The target is the aminoacyl-tRNA synthetase class I anticodon-binding domain-containing protein from Planctomycetota, possibly just one domain of it.

Target sequence: MHRLSVDEKLAFMLPLLIKAKLVADPVPPEAAATVRRVIEASGDRLKVGGDILAYADFFLVDEPPLDEAAVKQRLEKPGVGDLMAKYAAAIRSVEPFEPAPLEESLKRVVEEAGAKVGDLVHAVRVAVTGKTVGPGLYDCLAILGREKSLVRLEKALPLCG

Starting minibinder: SLSFRERAEIIISLTEEYFPDKKESVEELAIEYFNIGSSDEEMLFKSFLDDLKDIFKDKDYKFIVDKIKRV

Predicted structure:
Amino acid sequence: MHRLSVDEKLAFMLPLLIKAKLVADPVPPEAAATVRRVIEASGDRLKVGGDILAYADFFLVDEPPLDEAAVKQRLEKPGVGDLMAKYAAAIRSVEPFEPAPLEESLKRVVEEAGAKVGDLVHAVRVAVTGKTVGPGLYDCLAILGREKSLVRLEKALPLCG
Amino acid sequence: SLSFRERAEIIISLTEEYFPDKKESVEELAIEYFNIGSSDEEMLFKSFLDDLKDIFKDKDYKFIVDKIKRV
Repeated sequence: MHRLSVDEKLAFMLPLLIKAKLVADPVPPEAAATVRRVIEASGDRLKVGGDILAYADFFLVDEPPLDEAAVKQRLEKPGVGDLMAKYAAAIRSVEPFEPAPLEESLKRVVEEAGAKVGDLVHAVRVAVTGKTVGPGLYDCLAILGREKSLVRLEKALPLCG
Repeated sequence: SLSFRERAEIIISLTEEYFPDKKESVEELAIEYFNIGSSDEEMLFKSFLDDLKDIFKDKDYKFIVDKIKRV
């Protein structure tokens, strides 16, 4: 069966995002570019058209709602605030702002703190997306860009243990 | 050699068989790791095992780890 191209997925998925009021009609070029990057980063994980709502919604709003259970489980855990602050500081100077350097910075923060990788990766996911569904974590950071990623990490700090 | 995903799926199956009350927690944890998007298979598996210590008591954790080592 012929696999849909990124352009075909975009044409199919943008109307769904407009209907959900996540994207304006007519679609701003910047919003279309963001959704294209989400489609590219998500690959075959977008199995049905509605999946785009769950995979893109947190990119398209200023402050995504945070899953209360995820906050309790992942942010309120003791020591997470220190790790999150160190990661936010580290990514201020990451160049290029791309998945591989972003991952290496996270590993370095965890190693230097003597912490578990899971303590930071899950907290960053919750802070940036509000949930556990979406493109890969480092793709999410790269798509948001440095400034929006930092805003979300820093806004999460008061919730951290 | 098995991938992180293959090893995690085996651990989910063992959990369903021997510790069914922990199945949902282990599945949710595995999904969180599937969504990280790292190609570092050993780091993912080590981190997944470390997080399992928060789900299982020491003896049950050891049982799971001993089973997966034979794979």

All structures and binding effects described here were computed, not measured.

## Mutant 1: Y33T and S38K

The binder's Y33, in helix 2, lay against the target's H122 and hydrogen-bonded to it, while S38, in the following loop, hydrogen-bonded to the target's E103. Y33T with S38K was predicted to be severely damaging, and the starting design was kept. The mutant could not be placed reliably on the target. Losing the ring or bringing a positive charge near the target's K107 might have been responsible, but the two changes could not be separated.

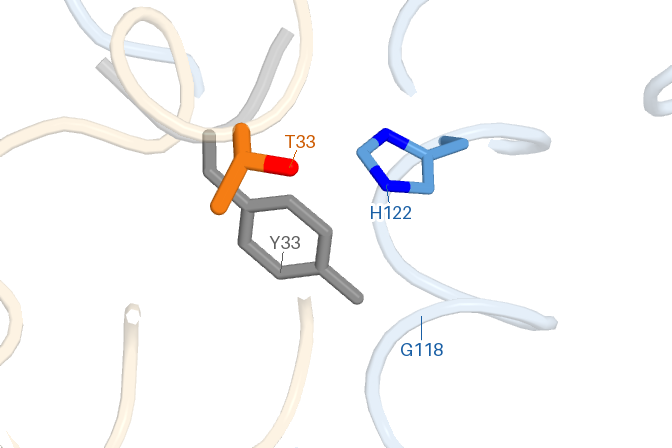
Y33T beside the target's G118 and H122, with the old side chain in gray, the new one in orange and target residues in blue. Dashes in these pictures mark polar contacts in a single prediction; only those that persist from model to model count as bonds in the text.

## Mutant 2: I36V and D40E

The binder's I36, in helix 2, touched the target's V121 and made a backbone-to-backbone hydrogen bond with L137. D40, in the loop, formed a salt bridge with the target's K107. Together, I36V and D40E were predicted to be neutral and were not adopted. V36 preserved the isoleucine's contacts, and E40 kept the salt bridge, although it came near the like-charged E103. Retaining a branched hydrophobe and an acid probably explained the tolerance.

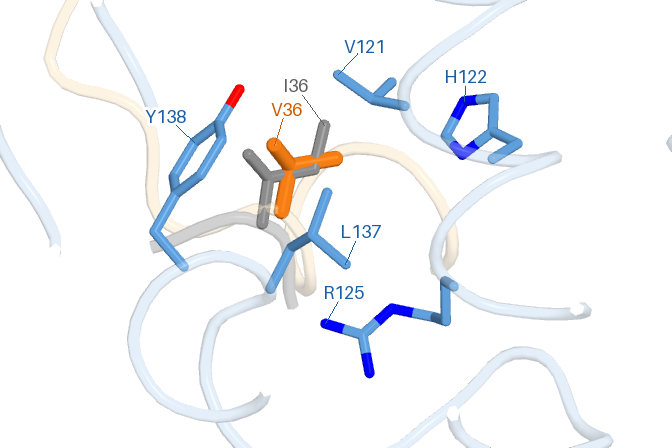
I36V with the target's V121, H122, R125, L137 and Y138.

## Mutant 3: E32T and D50E

E32, in binder helix 2, formed a salt bridge with the target's R74 and rested against H122 and T132. D50, in helix 3, leaned on the target's K116. With E32T and D50E, the modelled interface deteriorated, so both were dropped. T32 reached only T132, and E50 merely grazed K116. Threonine was probably too short to engage R74, though either change could have carried the cost.

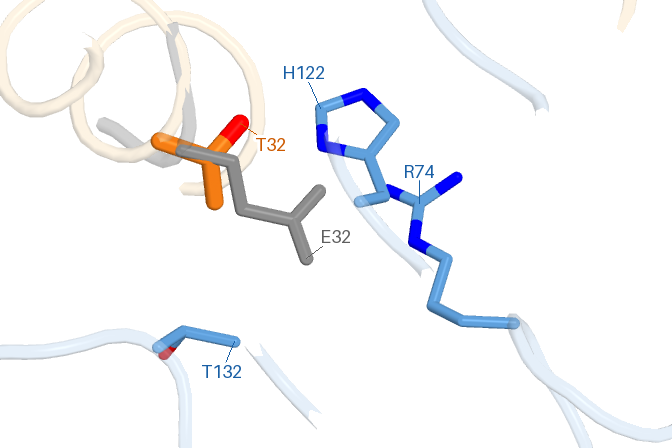
E32T with the target's R74, H122 and T132.

## Mutant 4: E32K

E32K, made alone, reversed the charge of the binder residue paired with the target's R74. It was predicted to be deleterious and was discarded. K32 still touched T132 and found a hydrogen bond to the target's Q73, but it no longer engaged R74 or H122. The likely problem was that a lysine amine cannot accept hydrogen bonds from arginine and is repelled by it.

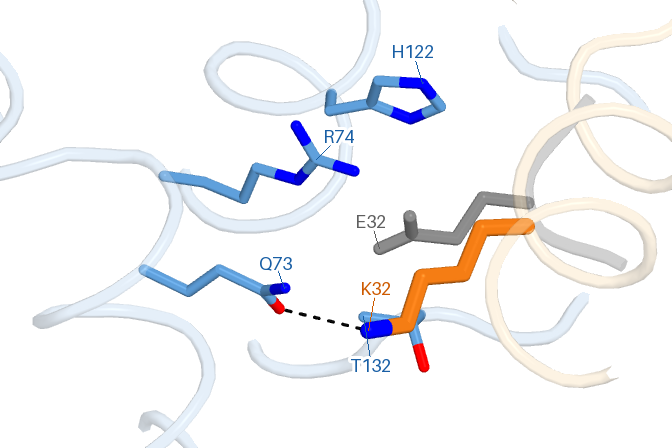
E32K with the target's Q73, R74, H122 and T132.

## Mutant 5: L29V

L29V shortened a residue in binder helix 2 that only brushed the target's R74 and H122. The change was predicted to be tolerated, without a gain, and leucine stayed. V29 had no lasting contact with the target, suggesting that this position contributed little to the interface.

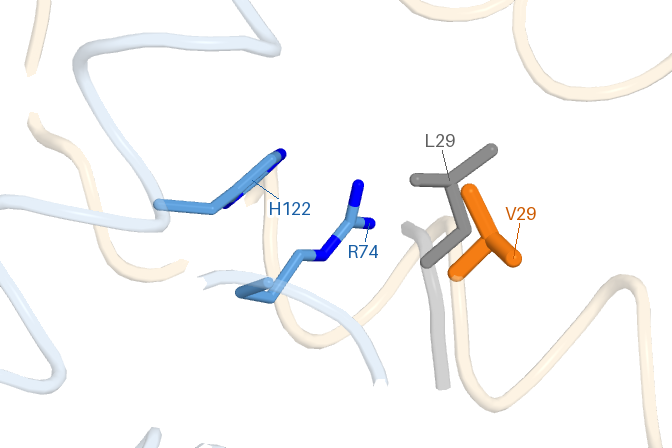
L29V near the target's R74 and H122.

## Mutant 6: S38Y

S38Y put a large aromatic residue in the binder's loop, where serine had hydrogen-bonded to the target's E103. The modelled interface was about as good as before, and the change was not kept. Y38 lay against the target's L106, K107 and V117, and the binder's S39 took over bonding to E103. However, the salt bridge from D40 to K107 disappeared, so gains and losses may have cancelled.

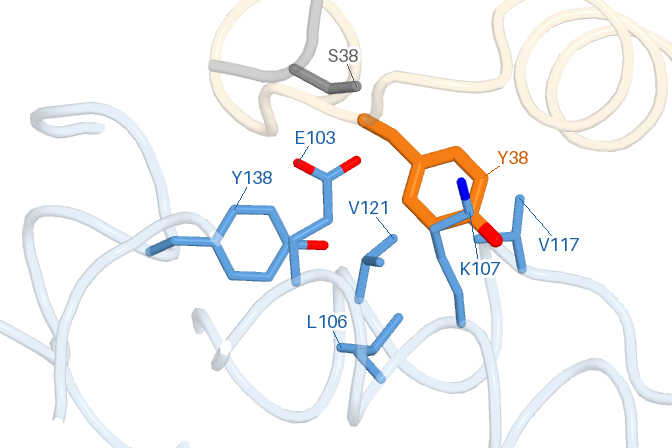
S38Y with the target's E103, L106, K107, V117, V121 and Y138.

## Mutant 7: D40N

D40N removed the charge from the loop residue that paired with the target's K107, while preserving its size. This was predicted to destabilize the complex, and D40 was retained. N40 made only glancing contact with E103 and K107. Since glutamate had been tolerated in mutant 2, negative charge seemed to matter more here than length.

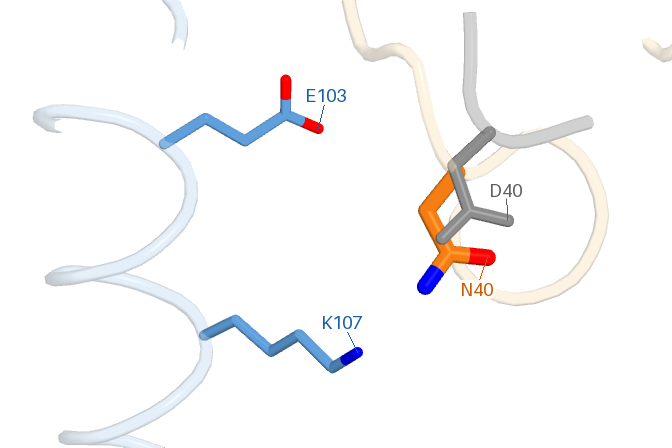
D40N with the target's E103 and K107.

## Mutant 8: I36A

I36A cut the binder side chain touching the target's V121 down to a methyl group. The prediction was strongly deleterious, and the change was rejected. No dependable binding arrangement emerged. Alanine probably left too little nonpolar surface to cover V121, something valine had still managed.

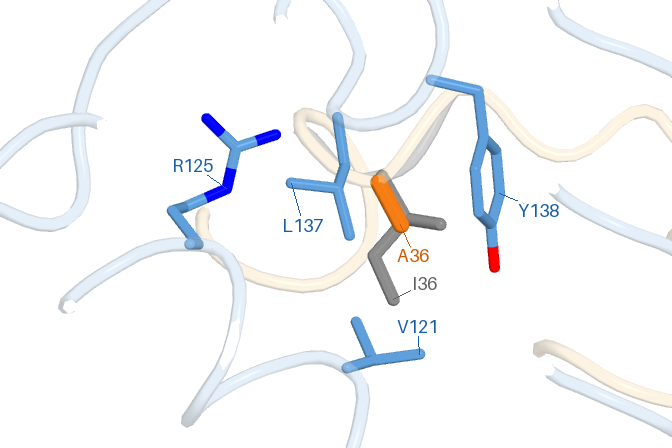
I36A with the target's V121, R125, L137 and Y138.

## Mutant 9: I36W and D54E

I36W enlarged the binder residue facing the target's V121, and D54E lengthened a helix 3 acid that formed a salt bridge with the target's K77. The pair was predicted to be highly damaging and was set aside. Again, the binder's placement was uncertain. Crowding by tryptophan seemed a likelier cause than the conservative acid swap, but neither was tested alone.

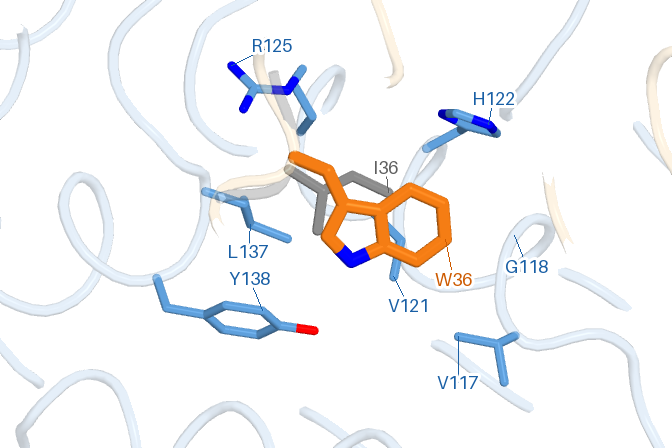
I36W with the target's V117, G118, V121, H122, R125, L137 and Y138.

## Mutant 10: D51E

The binder's D51, in helix 3, hydrogen-bonded to the target's H122 but sat close to another acid, the target's D119. D51E was predicted to be beneficial, and this mutant became the best design so far. E51 kept the bond to H122, formed a salt bridge with R74 and no longer crowded D119. The extra methylene apparently moved the charge from a repulsive neighbor to an attractive one. The binder's S39 also gained hydrogen bonds to E103.

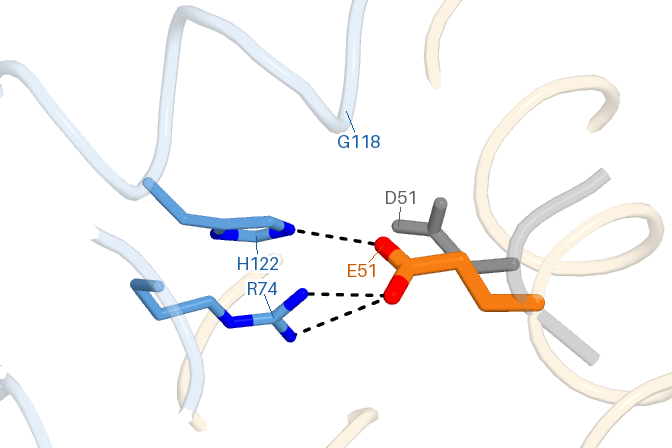
D51E with the target's R74, G118 and H122.

## Mutant 11: N35T

The binder's N35, in helix 2, hydrogen-bonded to the backbone of the target's T132, and its own backbone bonded to R125 and L137. Added to the D51E design, N35T was predicted to be neutral and was not carried forward. T35 kept the backbone bond to R125 and added a side-chain bond to it, while losing the links to T132 and L137. This looked like an even trade of polar contacts.

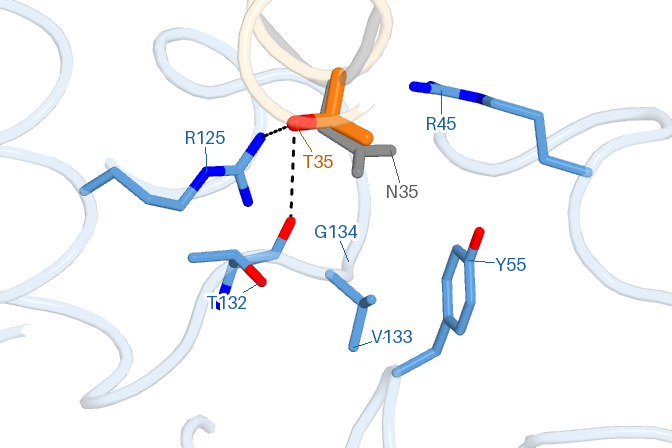
N35T with the target's R45, Y55, R125, T132, V133 and G134.

## Mutant 12: E51V

E51V placed a short hydrophobe where the binder's glutamate had engaged the target's R74 and H122. It was predicted to destabilize the complex severely, so E51 stayed. The mutant had no well-defined position on the target. Valine can form neither a salt bridge nor a side-chain hydrogen bond, which probably made it a poor match for this polar patch.

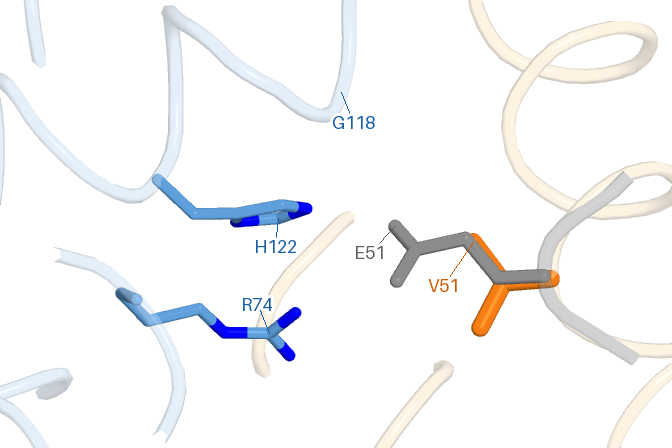
E51V with the target's R74, G118 and H122.

## Mutant 13: S47A

S47A removed a hydroxyl in binder helix 3 that hydrogen-bonded to the backbone of the target's G118. The modelled interface was essentially no better or worse, and serine was kept. A47 only skimmed V117 and G118. The hydrogen bond seemed dispensable, at least with another small residue in its place.

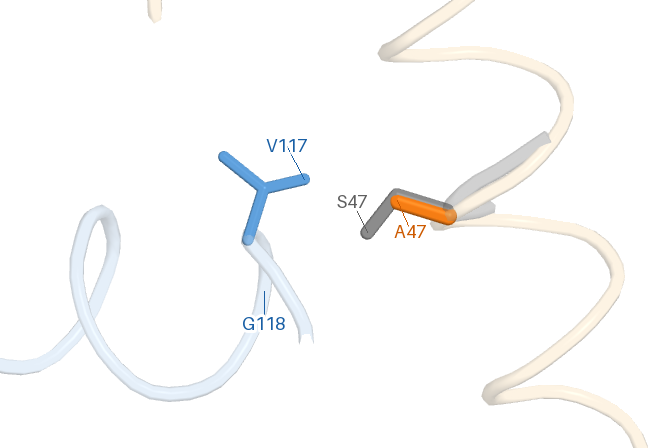
S47A with the target's V117 and G118.

## Mutant 14: Y33Q

The binder's Y33 both covered the target's H122 and hydrogen-bonded to it. Y33Q was predicted to be deleterious and was not retained. Q33 preserved the hydrogen bond but lost the close packing, and the binder's S39 and S47 lost their bonds to E103 and G118. The broad ring therefore seemed to supply something that a hydrogen bond alone could not.

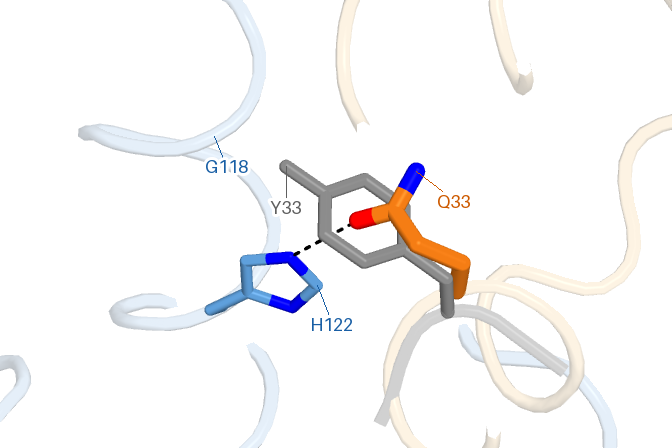
Y33Q with the target's G118 and H122.

## Mutant 15: E32Q

E32Q neutralized the binder glutamate that paired with the target's R74 and touched T132. The change was predicted to be advantageous, and it joined D51E in the best design so far. Q32 hydrogen-bonded to both Q73 and R74 and stayed against T132, although the binder's Y33 and N35 gave up some hydrogen bonds. With E51 already pairing with R74, a second acid may have been unnecessary. Unlike threonine or lysine, glutamine offered enough reach without a positive charge.

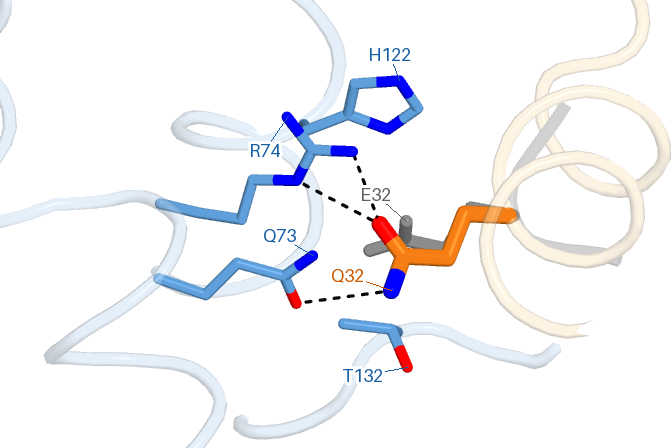
E32Q with the target's Q73, R74, H122 and T132.

## Mutant 16: E51I

E51I replaced the binder acid that now made the salt bridge to the target's R74. The modelled interface deteriorated sharply, and the change was dropped. I51 hardly reached R74, and the binder's D50 lost its contact and salt bridge with K116. Taken with valine, this suggested that the position needed an acid rather than hydrophobic bulk.

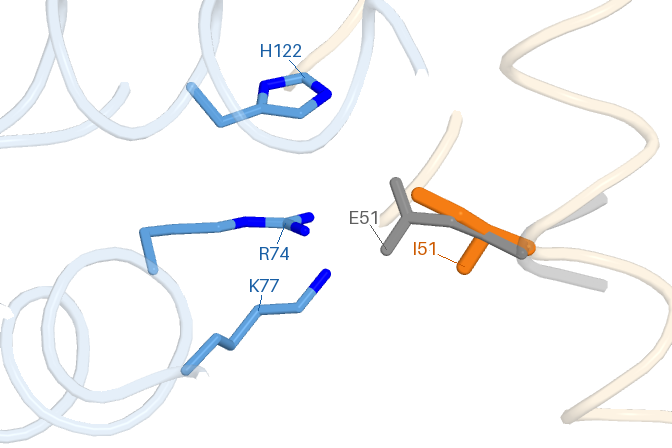
E51I with the target's R74, K77 and H122.

## Mutant 17: Y33F and I36L

In the best design so far, Y33 rested against the target's G118 and H122, while I36 touched V121, H122 and L137. Y33F with I36L was predicted to be damaging, and neither was kept. F33 lost G118, and L36 lost its packing against L137 while keeping the backbone bond. The binder's D50 also let go of K116. The fit around H122 seemed sensitive to exact shape, though the loss could not be assigned to either change.

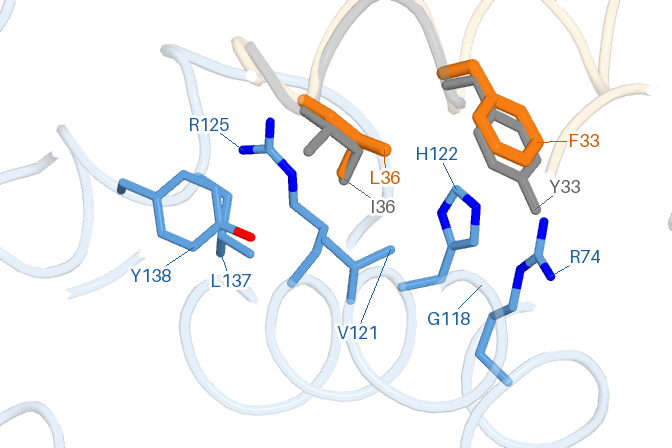
I36L and Y33F with the target's R74, G118, V121, H122, R125, L137 and Y138.

## Mutant 18: F34I and N35S

F34, in binder helix 2, made only slight contact with the target's R45. By now N35 hydrogen-bonded to R45, touched V133 and bonded through its backbone to R125. F34I with N35S was predicted to stabilize the complex, giving a new best design so far. I34 had no persistent target contact. S35 lost R45 but kept the other contacts and added a side-chain bond to R125, while the binder's I31 settled against V133. Smaller side chains may have let the helix sit closer. Threonine had made a similar R125 bond without benefit, however, and neither change could be credited alone.

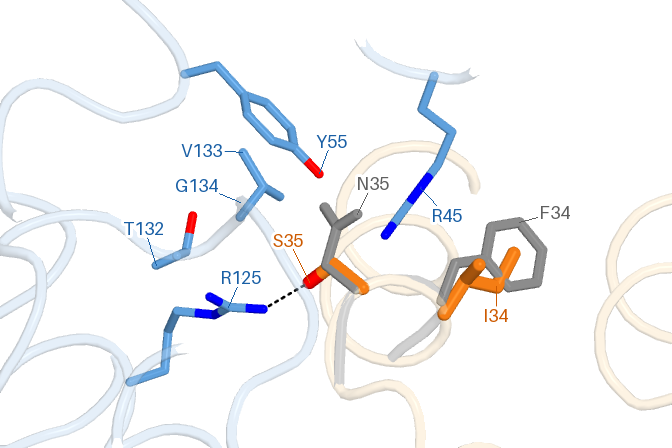
N35S and F34I with the target's R45, Y55, R125, T132, V133 and G134.

## Mutant 19: I36Y

I36Y introduced an aromatic ring where the binder's isoleucine nestled against the target's V121, H122 and L137. It was predicted to be strongly deleterious, so isoleucine remained. Y36 kept those contacts, reached R125 and hydrogen-bonded to H122. Elsewhere, the binder's I31 lost V133, Q32 lost Q73 and Y33 lost G118. The new contacts did not explain the outcome, but the ring may have displaced helix 2, consistent with the tryptophan mutant.

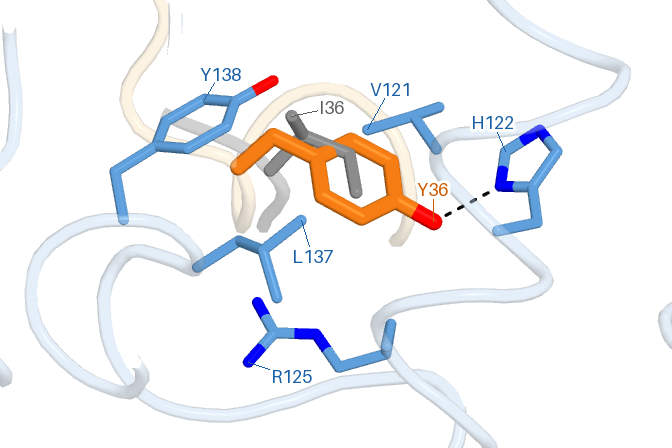
I36Y with the target's V121, H122, R125, L137 and Y138.

## What the predictions favor

The overall best was mutant 18, carrying E32Q, F34I, N35S and D51E. Its modelled interface was confidently placed and much improved over the start.

Final sequence: SLSFRERAEIIISLTEEYFPDKKESVEELAIQYISIGSSDEEMLFKSFLDELKDIFKDKDYKFIVDKIKRV

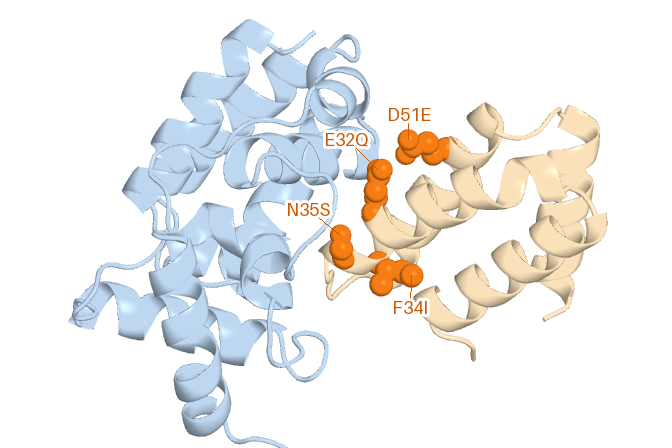
The whole final complex, with the target in pale blue, the binder in pale orange and the side chains that differ from the start as orange spheres.

The predictions favored a medium-sized, beta-branched hydrophobe at binder position 36, against the target's V121, H122 and L137, with tyrosine at 33 covering G118 and H122. The target's R74 was best served by glutamate at binder position 51 and glutamine at 32, which also reached Q73. An acid at 40 suited the target's K107. Serine at 35, facing R125 and V133, was favored together with isoleucine at 34.

Binder positions 29, 38 and 47 each accepted a substitution with little predicted effect. M43, against the target's K107 and V117, was never varied, and the acids at 50 and 54 were never changed alone.

The predictions argued against alanine or large aromatics at 36, branched hydrophobes at 51, lysine at 32, asparagine at 40 and removal of the ring at 33. Extra contacts were not enough in themselves: the favored side chains matched the size and charge of their site.